Biochemist: The surface this nanobody covers is a helix and its neighbouring loops and strand on a DUF982 domain-containing protein from Mesorhizobium. Residues are numbered sequentially along each chain, without antibody numbering.

The target: MTDRKSFDSPVKLQVGGDKTLRTVKSVEGACEVLIDWPHARRGPFYQSAREVVEAAIAGTATPQQAREAFAALAAHAGVIVDE

The starting nanobody: QVQLQESGGGLVQAGGSLTLSCAVSGLTVSSYTMGWFRQAPGKEREFVAAIGRIFGTTYYTDSVKGRFTISRDNAKNTVFLQMNSLKPEDTAVYYCAAVEPGRYYDYDNPSDYDYWGQGTQVTVSS

How do they meet?

Structural biologist: Every structure and binding outcome here is computed, not measured. The target's helix presents acidic Glu28, Glu32 and Asp36 among nonpolar Cys31, Val33 and Ile35. The nanobody's CDR2 lies around Asp36, while CDR3 reaches Cys31, Glu32 and Ile35.

Biochemist: Would Y59W+G102N strengthen the binder's grip?

Structural biologist: Yes, predicted binding strengthens. In CDR2, Tyr59 hydrogen bonds to the target's Ile35 backbone and Arg42, and rests against His39. Trp59 trades these for packing on Ile35 and Asp36, which may suit its broader ring. In CDR3, Asn102 keeps the backbone hydrogen bond that Gly102 makes to the target's Glu32. Neither substitution can take sole credit, and both carry forward in this mutant, now the incumbent.

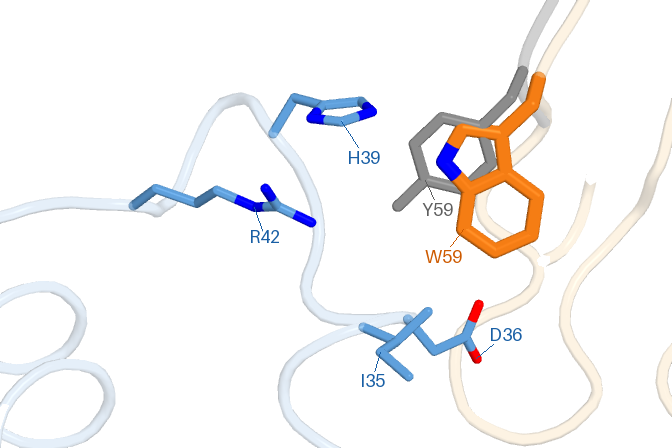
Y59W beside the target's Ile35, Asp36, His39 and Arg42, with the old side chain gray, the new one orange and target residues blue. The close-ups each come from a single predicted structure, whose polar contacts are dashed; the text follows the consensus of the predictions, so the two can differ.

Biochemist: Does the Y104T mutant bind more tightly than the incumbent?

Structural biologist: Yes, it is predicted to bind more tightly. Tyr104 in CDR3 packs against the target's Cys31 and Ile35. Thr104 leaves Ile35 and lies against Glu28 and Cys31, keeping the backbone hydrogen bond to Glu28. Perhaps the ring is an awkward fit on this part of the helix. Thr104 joins the incumbent.

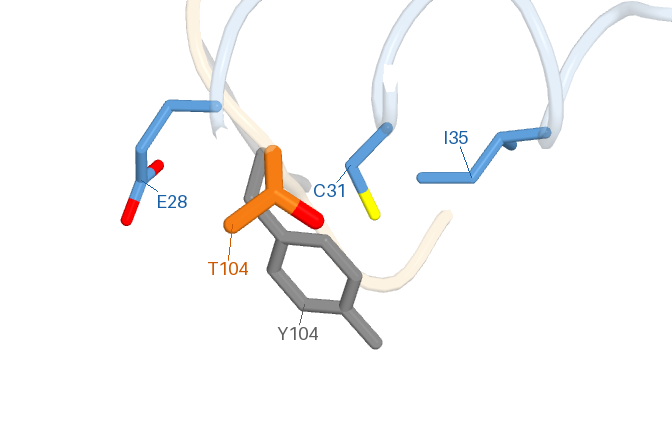
Y104T with the target's Glu28, Cys31 and Ile35.

Biochemist: Does F55Y+Y105F weaken binding?

Structural biologist: Yes, severely, by prediction. Phe55 in CDR2 nestles among the target's Val15, Val33, Asp36, Trp37 and Pro38, while Tyr105 in CDR3 covers Glu32 and Ile35. The mutant adds a hydroxyl in a largely nonpolar pocket and removes another near an acid. Either could matter, but no reliable pose emerges to separate them. The incumbent stays.

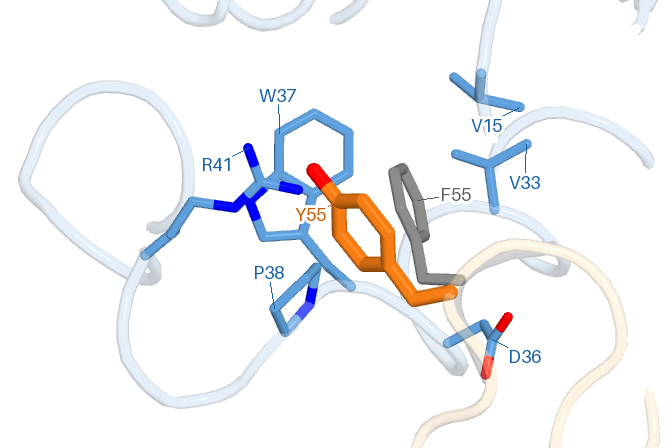
F55Y, laid onto the earlier design's pose, with the target's Val15, Val33, Asp36, Trp37 and Pro38.

Biochemist: If I introduce T57Y+T104I, does binding go down?

Structural biologist: Yes, predicted binding drops sharply. The binder's Thr57, in CDR2, sits against the target's Asp36 and hydrogen bonds with it, where a tyrosine may be too bulky. Isoleucine at 104 replaces a small polar side chain beside the target's Glu28 and Cys31 with a greasy one. The mutant's placement is too uncertain to assign blame, and neither substitution is kept.

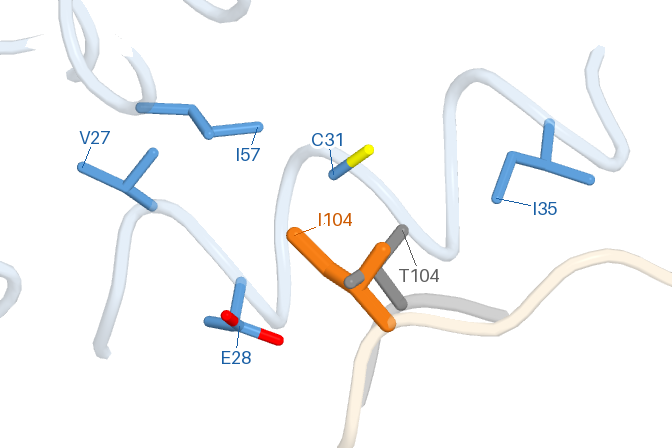
T104I, laid onto the earlier design's pose, with the target's Glu28, Cys31, Ile35 and Ile57.

Biochemist: Does Y105A make this a better binder?

Structural biologist: No, a far worse one in the predictions. Alanine removes the ring that covers the target's Glu32 and Ile35. There is no dependable pose to inspect, but I infer that this packing helps seat CDR3 on the helix. Tyr105 stays.

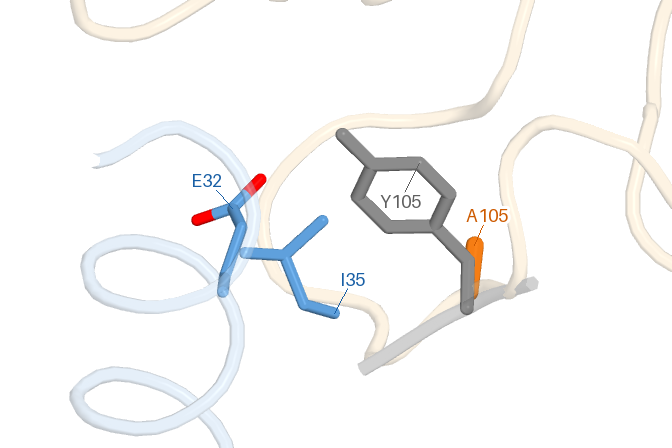
Y105A, laid onto the earlier design's pose, with the target's Glu32 and Ile35.

Biochemist: Is the S31Y mutant better, worse or the same as the incumbent?

Structural biologist: About the same in predicted binding. The binder's Ser31, in CDR1, has no consistent contact with the target, and tyrosine only grazes the target's Thr20 and Arg22. A ring at the rim probably buries too little surface to matter, so the incumbent keeps serine.

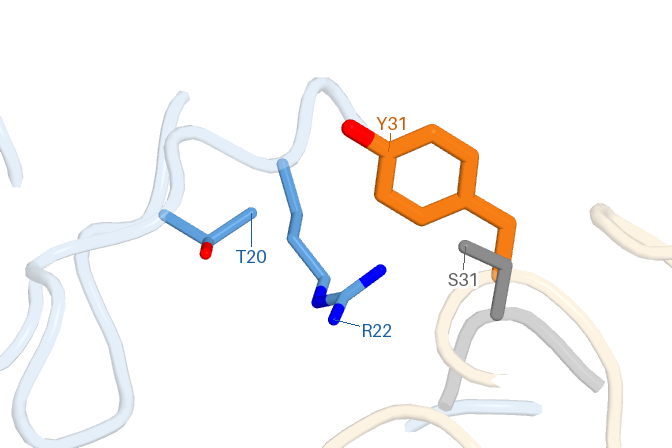
S31Y with the target's Thr20 and Arg22.

Biochemist: Would T57L strengthen the grip?

Structural biologist: No, the predicted grip is much weaker, and the nanobody finds no convincing position. Thr57 hydrogen bonds with the target's Asp36, backbone included. Leucine is larger and has no hydroxyl, so I suspect this spot needs something compact and polar. Threonine remains.

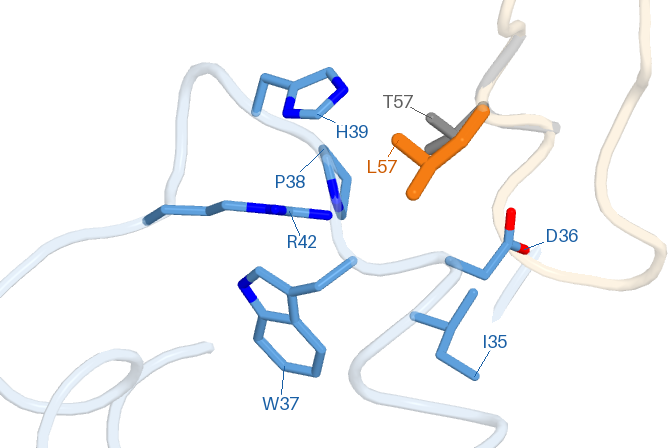
T57L, laid onto the earlier design's pose, with the target's Ile35, Asp36, His39 and Arg42.

Biochemist: Does the R53K mutant bind more tightly than the incumbent?

Structural biologist: No, less tightly, as modelled. Arg53 in CDR2 forms a salt bridge with the target's Glu32 and a backbone hydrogen bond with its Arg22, despite their like charges. Lysine keeps the bridge and packs on Glu32, but loses the Arg22 contact. The binder's Thr57 and Thr58 pick up contacts with the target's His39, while Thr104 loses its bond to Glu28. That suggests the nanobody shifts, and that positive charge alone cannot replace arginine, which stays.

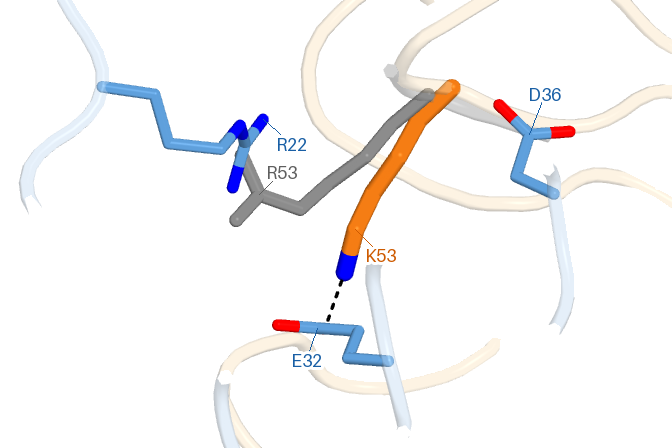
R53K with the target's Arg22, Glu32 and Asp36.

Biochemist: Does F55H weaken binding?

Structural biologist: Yes, the predicted loss is large. Histidine is still aromatic, but smaller and more polar than phenylalanine, and probably a poor partner for the target's Val15, Val33, Trp37 and Pro38. With no trustworthy pose, that remains an inference. Phe55 is retained.

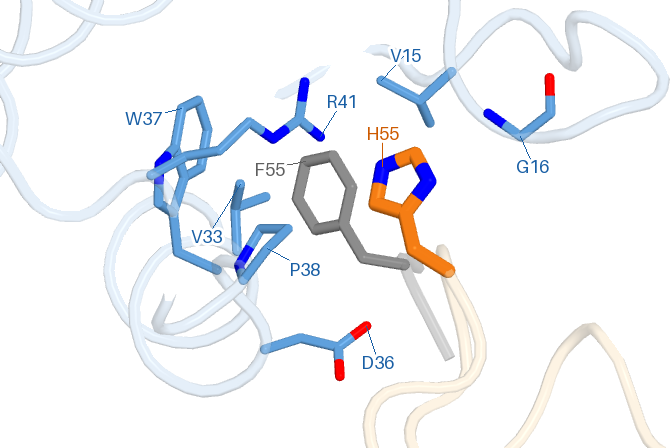
F55H, laid onto the earlier design's pose, with the target's Val15, Val33, Asp36, Trp37 and Pro38.

Biochemist: So if I introduce T104R, does binding go down?

Structural biologist: No, predicted binding goes up. Arg104 keeps the backbone hydrogen bond to the target's Glu28 and the packing on Cys31, and exchanges packing on Glu28 for contact with the target's Ile57. The binder's Thr57 also gains a hydrogen bond to Asp36. A long, flexible side chain may fit here better than threonine or tyrosine. Its charge may suit the acidic surroundings too, though it forms no salt bridge. Arg104 enters the incumbent.

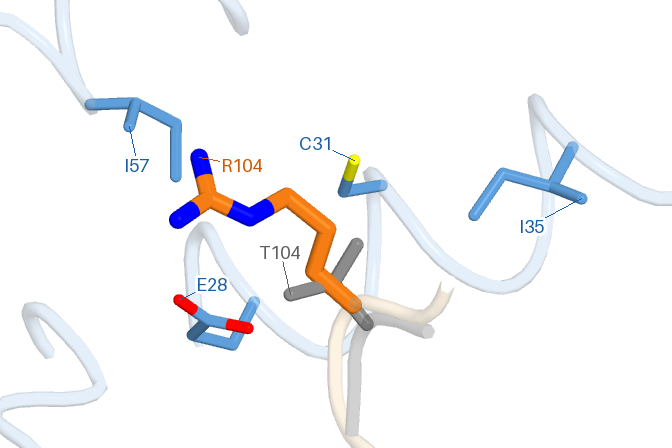
T104R with the target's Glu28, Cys31, Ile35 and Ile57.

Biochemist: Does F55R+N102Y make it a better binder?

Structural biologist: No, it is predicted to be much worse and yields no credible pose. Arginine brings a charge to Phe55's mostly nonpolar pocket, while tyrosine adds bulk where the Asn102 backbone bonds to the target's Glu32. The histidine result makes me suspect position 55, but this mutant cannot isolate it. Both are dropped.

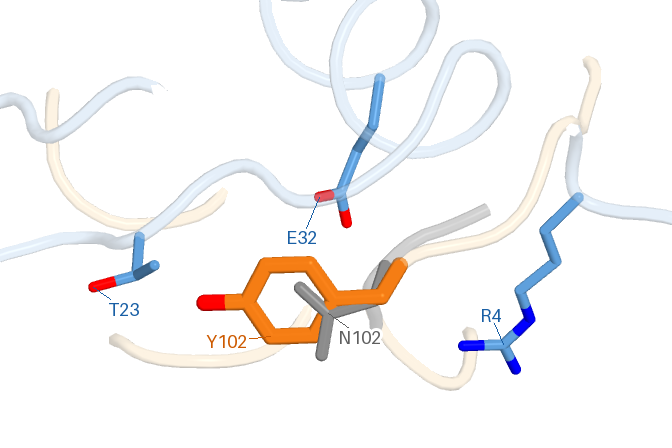
N102Y, laid onto the earlier design's pose, with the target's Arg4, Thr23 and Glu32.

Biochemist: Is F55Y alone better, worse or the same as the incumbent?

Structural biologist: Far worse in predicted binding. Tyr55 keeps the backbone hydrogen bond to the target's Asp36 and most of the pocket contacts, but loses Val33 and touches Gly16. The binder's Ile54 now meets Val15, and Arg53 loses its backbone bond to Arg22. The hydroxyl seems to unseat the ring and disturb the loop. This could account for the F55Y+Y105F result, leaving the effect of Y105F unknown. Phenylalanine stays.

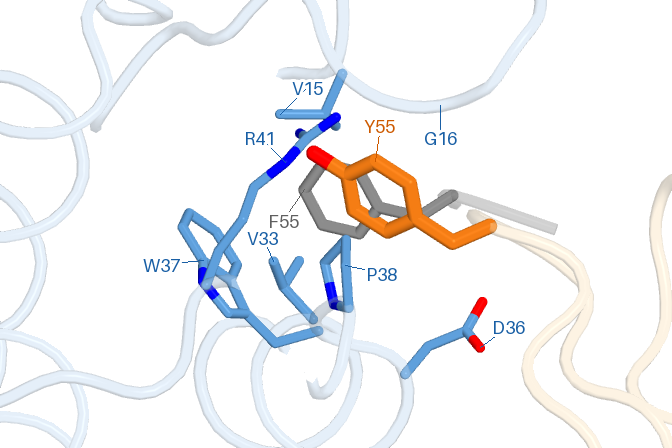
F55Y with the target's Val15, Gly16, Val33, Asp36, Trp37 and Pro38.

Biochemist: Would I54V+R103Y strengthen the grip?

Structural biologist: No, it greatly weakens the modelled grip. Ile54 in CDR2 packs on the target's Arg22, Val33 and Asp36; the shorter valine loses the Asp36 packing but keeps the backbone bond to it. In CDR3, Arg103 only brushes the target's Glu28 and Glu32, whereas Tyr103 lies against Glu28, Cys31 and Ile57. Trp59 gains contact with the target's His39, and Arg104 a salt bridge with its Glu54. However, Thr57 loses hydrogen bonds to Asp36, and Asn102 its bond to Glu32. The new contacts apparently cannot repay those losses, whichever substitution causes them, and the incumbent stands.

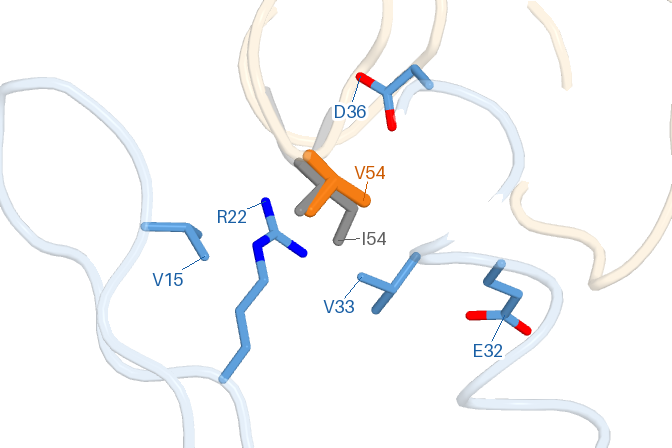
I54V with the target's Val15, Arg22, Glu32, Val33 and Asp36.

Biochemist: Does the T57W mutant bind more tightly than the incumbent?

Structural biologist: No, far less tightly by prediction, with no well-defined pose. Tryptophan puts a large ring where threonine fits closely against the target's Asp36 and hydrogen bonds with it. As with leucine, added bulk, the missing hydroxyl or both may be responsible. Thr57 is kept.

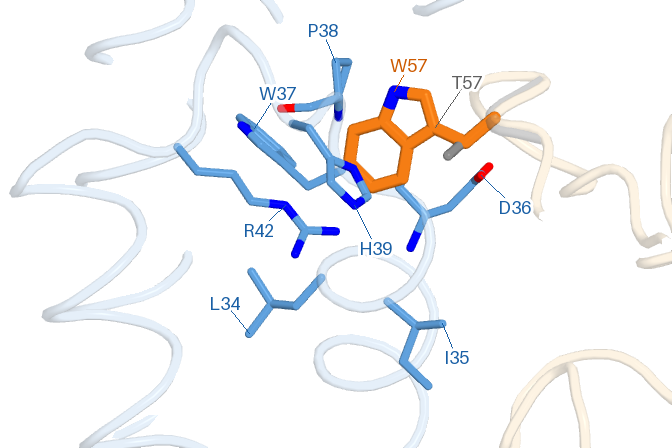
T57W, laid onto the earlier design's pose, with the target's Ile35, Asp36, His39 and Arg42.

Biochemist: With Arg104 now present, does Y105A weaken binding?

Structural biologist: Yes, predicted binding again falls steeply. This time there is a pose: alanine loses the target's Glu32 and scarcely reaches Ile35. The binder's Tyr107 packs on Ile35 instead, and Thr57 loses a hydrogen bond to Asp36. A neighbouring ring seems unable to stand in for Tyr105, which remains.

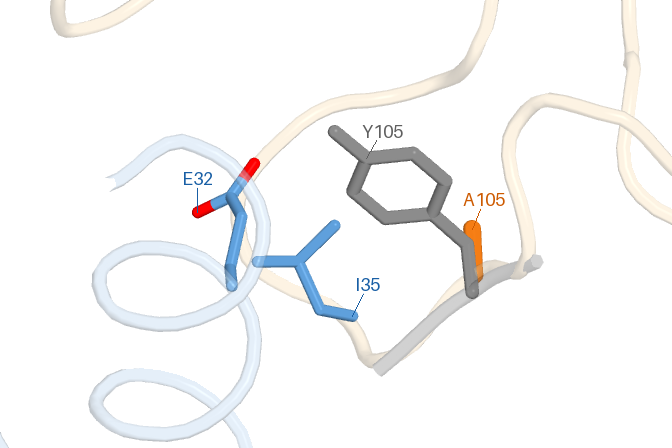
Y105A with the target's Glu32 and Ile35.

Biochemist: And if I introduce N102D+R104Y, does binding go down?

Structural biologist: Yes, it drops a long way in the predictions. The backbone bonds to the target's Glu32 and Glu28 survive, but Asp102 puts a negative charge close to Glu32. Tyr104 returns to Cys31 and Ile35, giving up arginine's contact with the target's Ile57. Charge repulsion and the ring's fit may both contribute, in shares I cannot separate. Neither substitution is adopted.

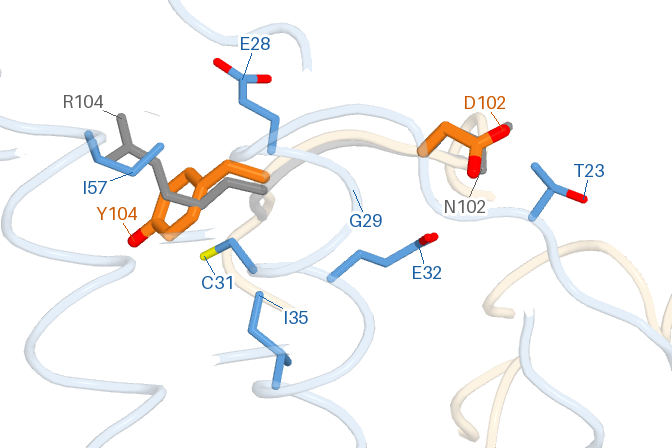
N102D+R104Y with the target's Glu28, Cys31, Glu32, Ile35 and Ile57.

Biochemist: Which design is best overall?

Structural biologist: The incumbent, which carries Y59W+G102N+Y104R relative to the start. Its predicted binding is far better than the original's, and its interface is modelled with confidence.

Its sequence: QVQLQESGGGLVQAGGSLTLSCAVSGLTVSSYTMGWFRQAPGKEREFVAAIGRIFGTTWYTDSVKGRFTISRDNAKNTVFLQMNSLKPEDTAVYYCAAVEPNRRYDYDNPSDYDYWGQGTQVTVSS

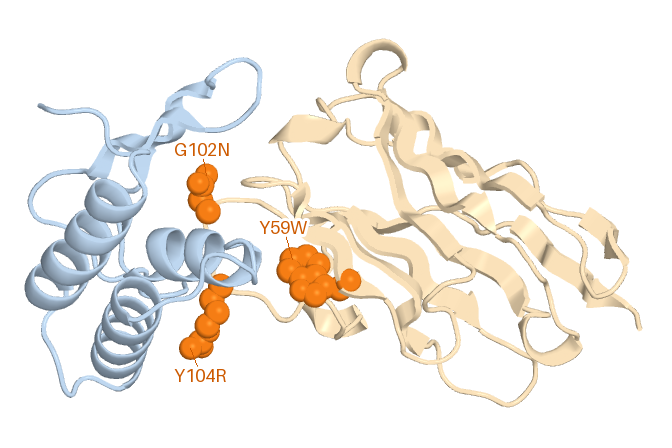
The whole final complex, with the target pale blue, the binder pale orange and side chains that differ from the start as orange spheres.

Biochemist: What does this target want from a binder?

Structural biologist: The predictions favor a CDR2 fitted closely around the target's Asp36, with phenylalanine at 55 in the nonpolar pocket and small, polar threonine at 57. Arginine is preferred to lysine at 53, linking the target's Glu32 and Arg22. In CDR3, they favor a tyrosine ring at 105 over Glu32 and Ile35, and a long, flexible arginine at 104 reaching Cys31 and the target's Ile57. Trp59 and Asn102 are supported only as a pair, and Ile54 with Arg103 is preferred to the alternative pair tried.

They argue against polar rings at 55, bulky side chains at 57 and stripping away the ring at 105. More tentatively, avoid an acid at 102 beside the target's Glu32, and avoid gaining contacts at the rim at the cost of hydrogen bonds to Asp36 and Glu32.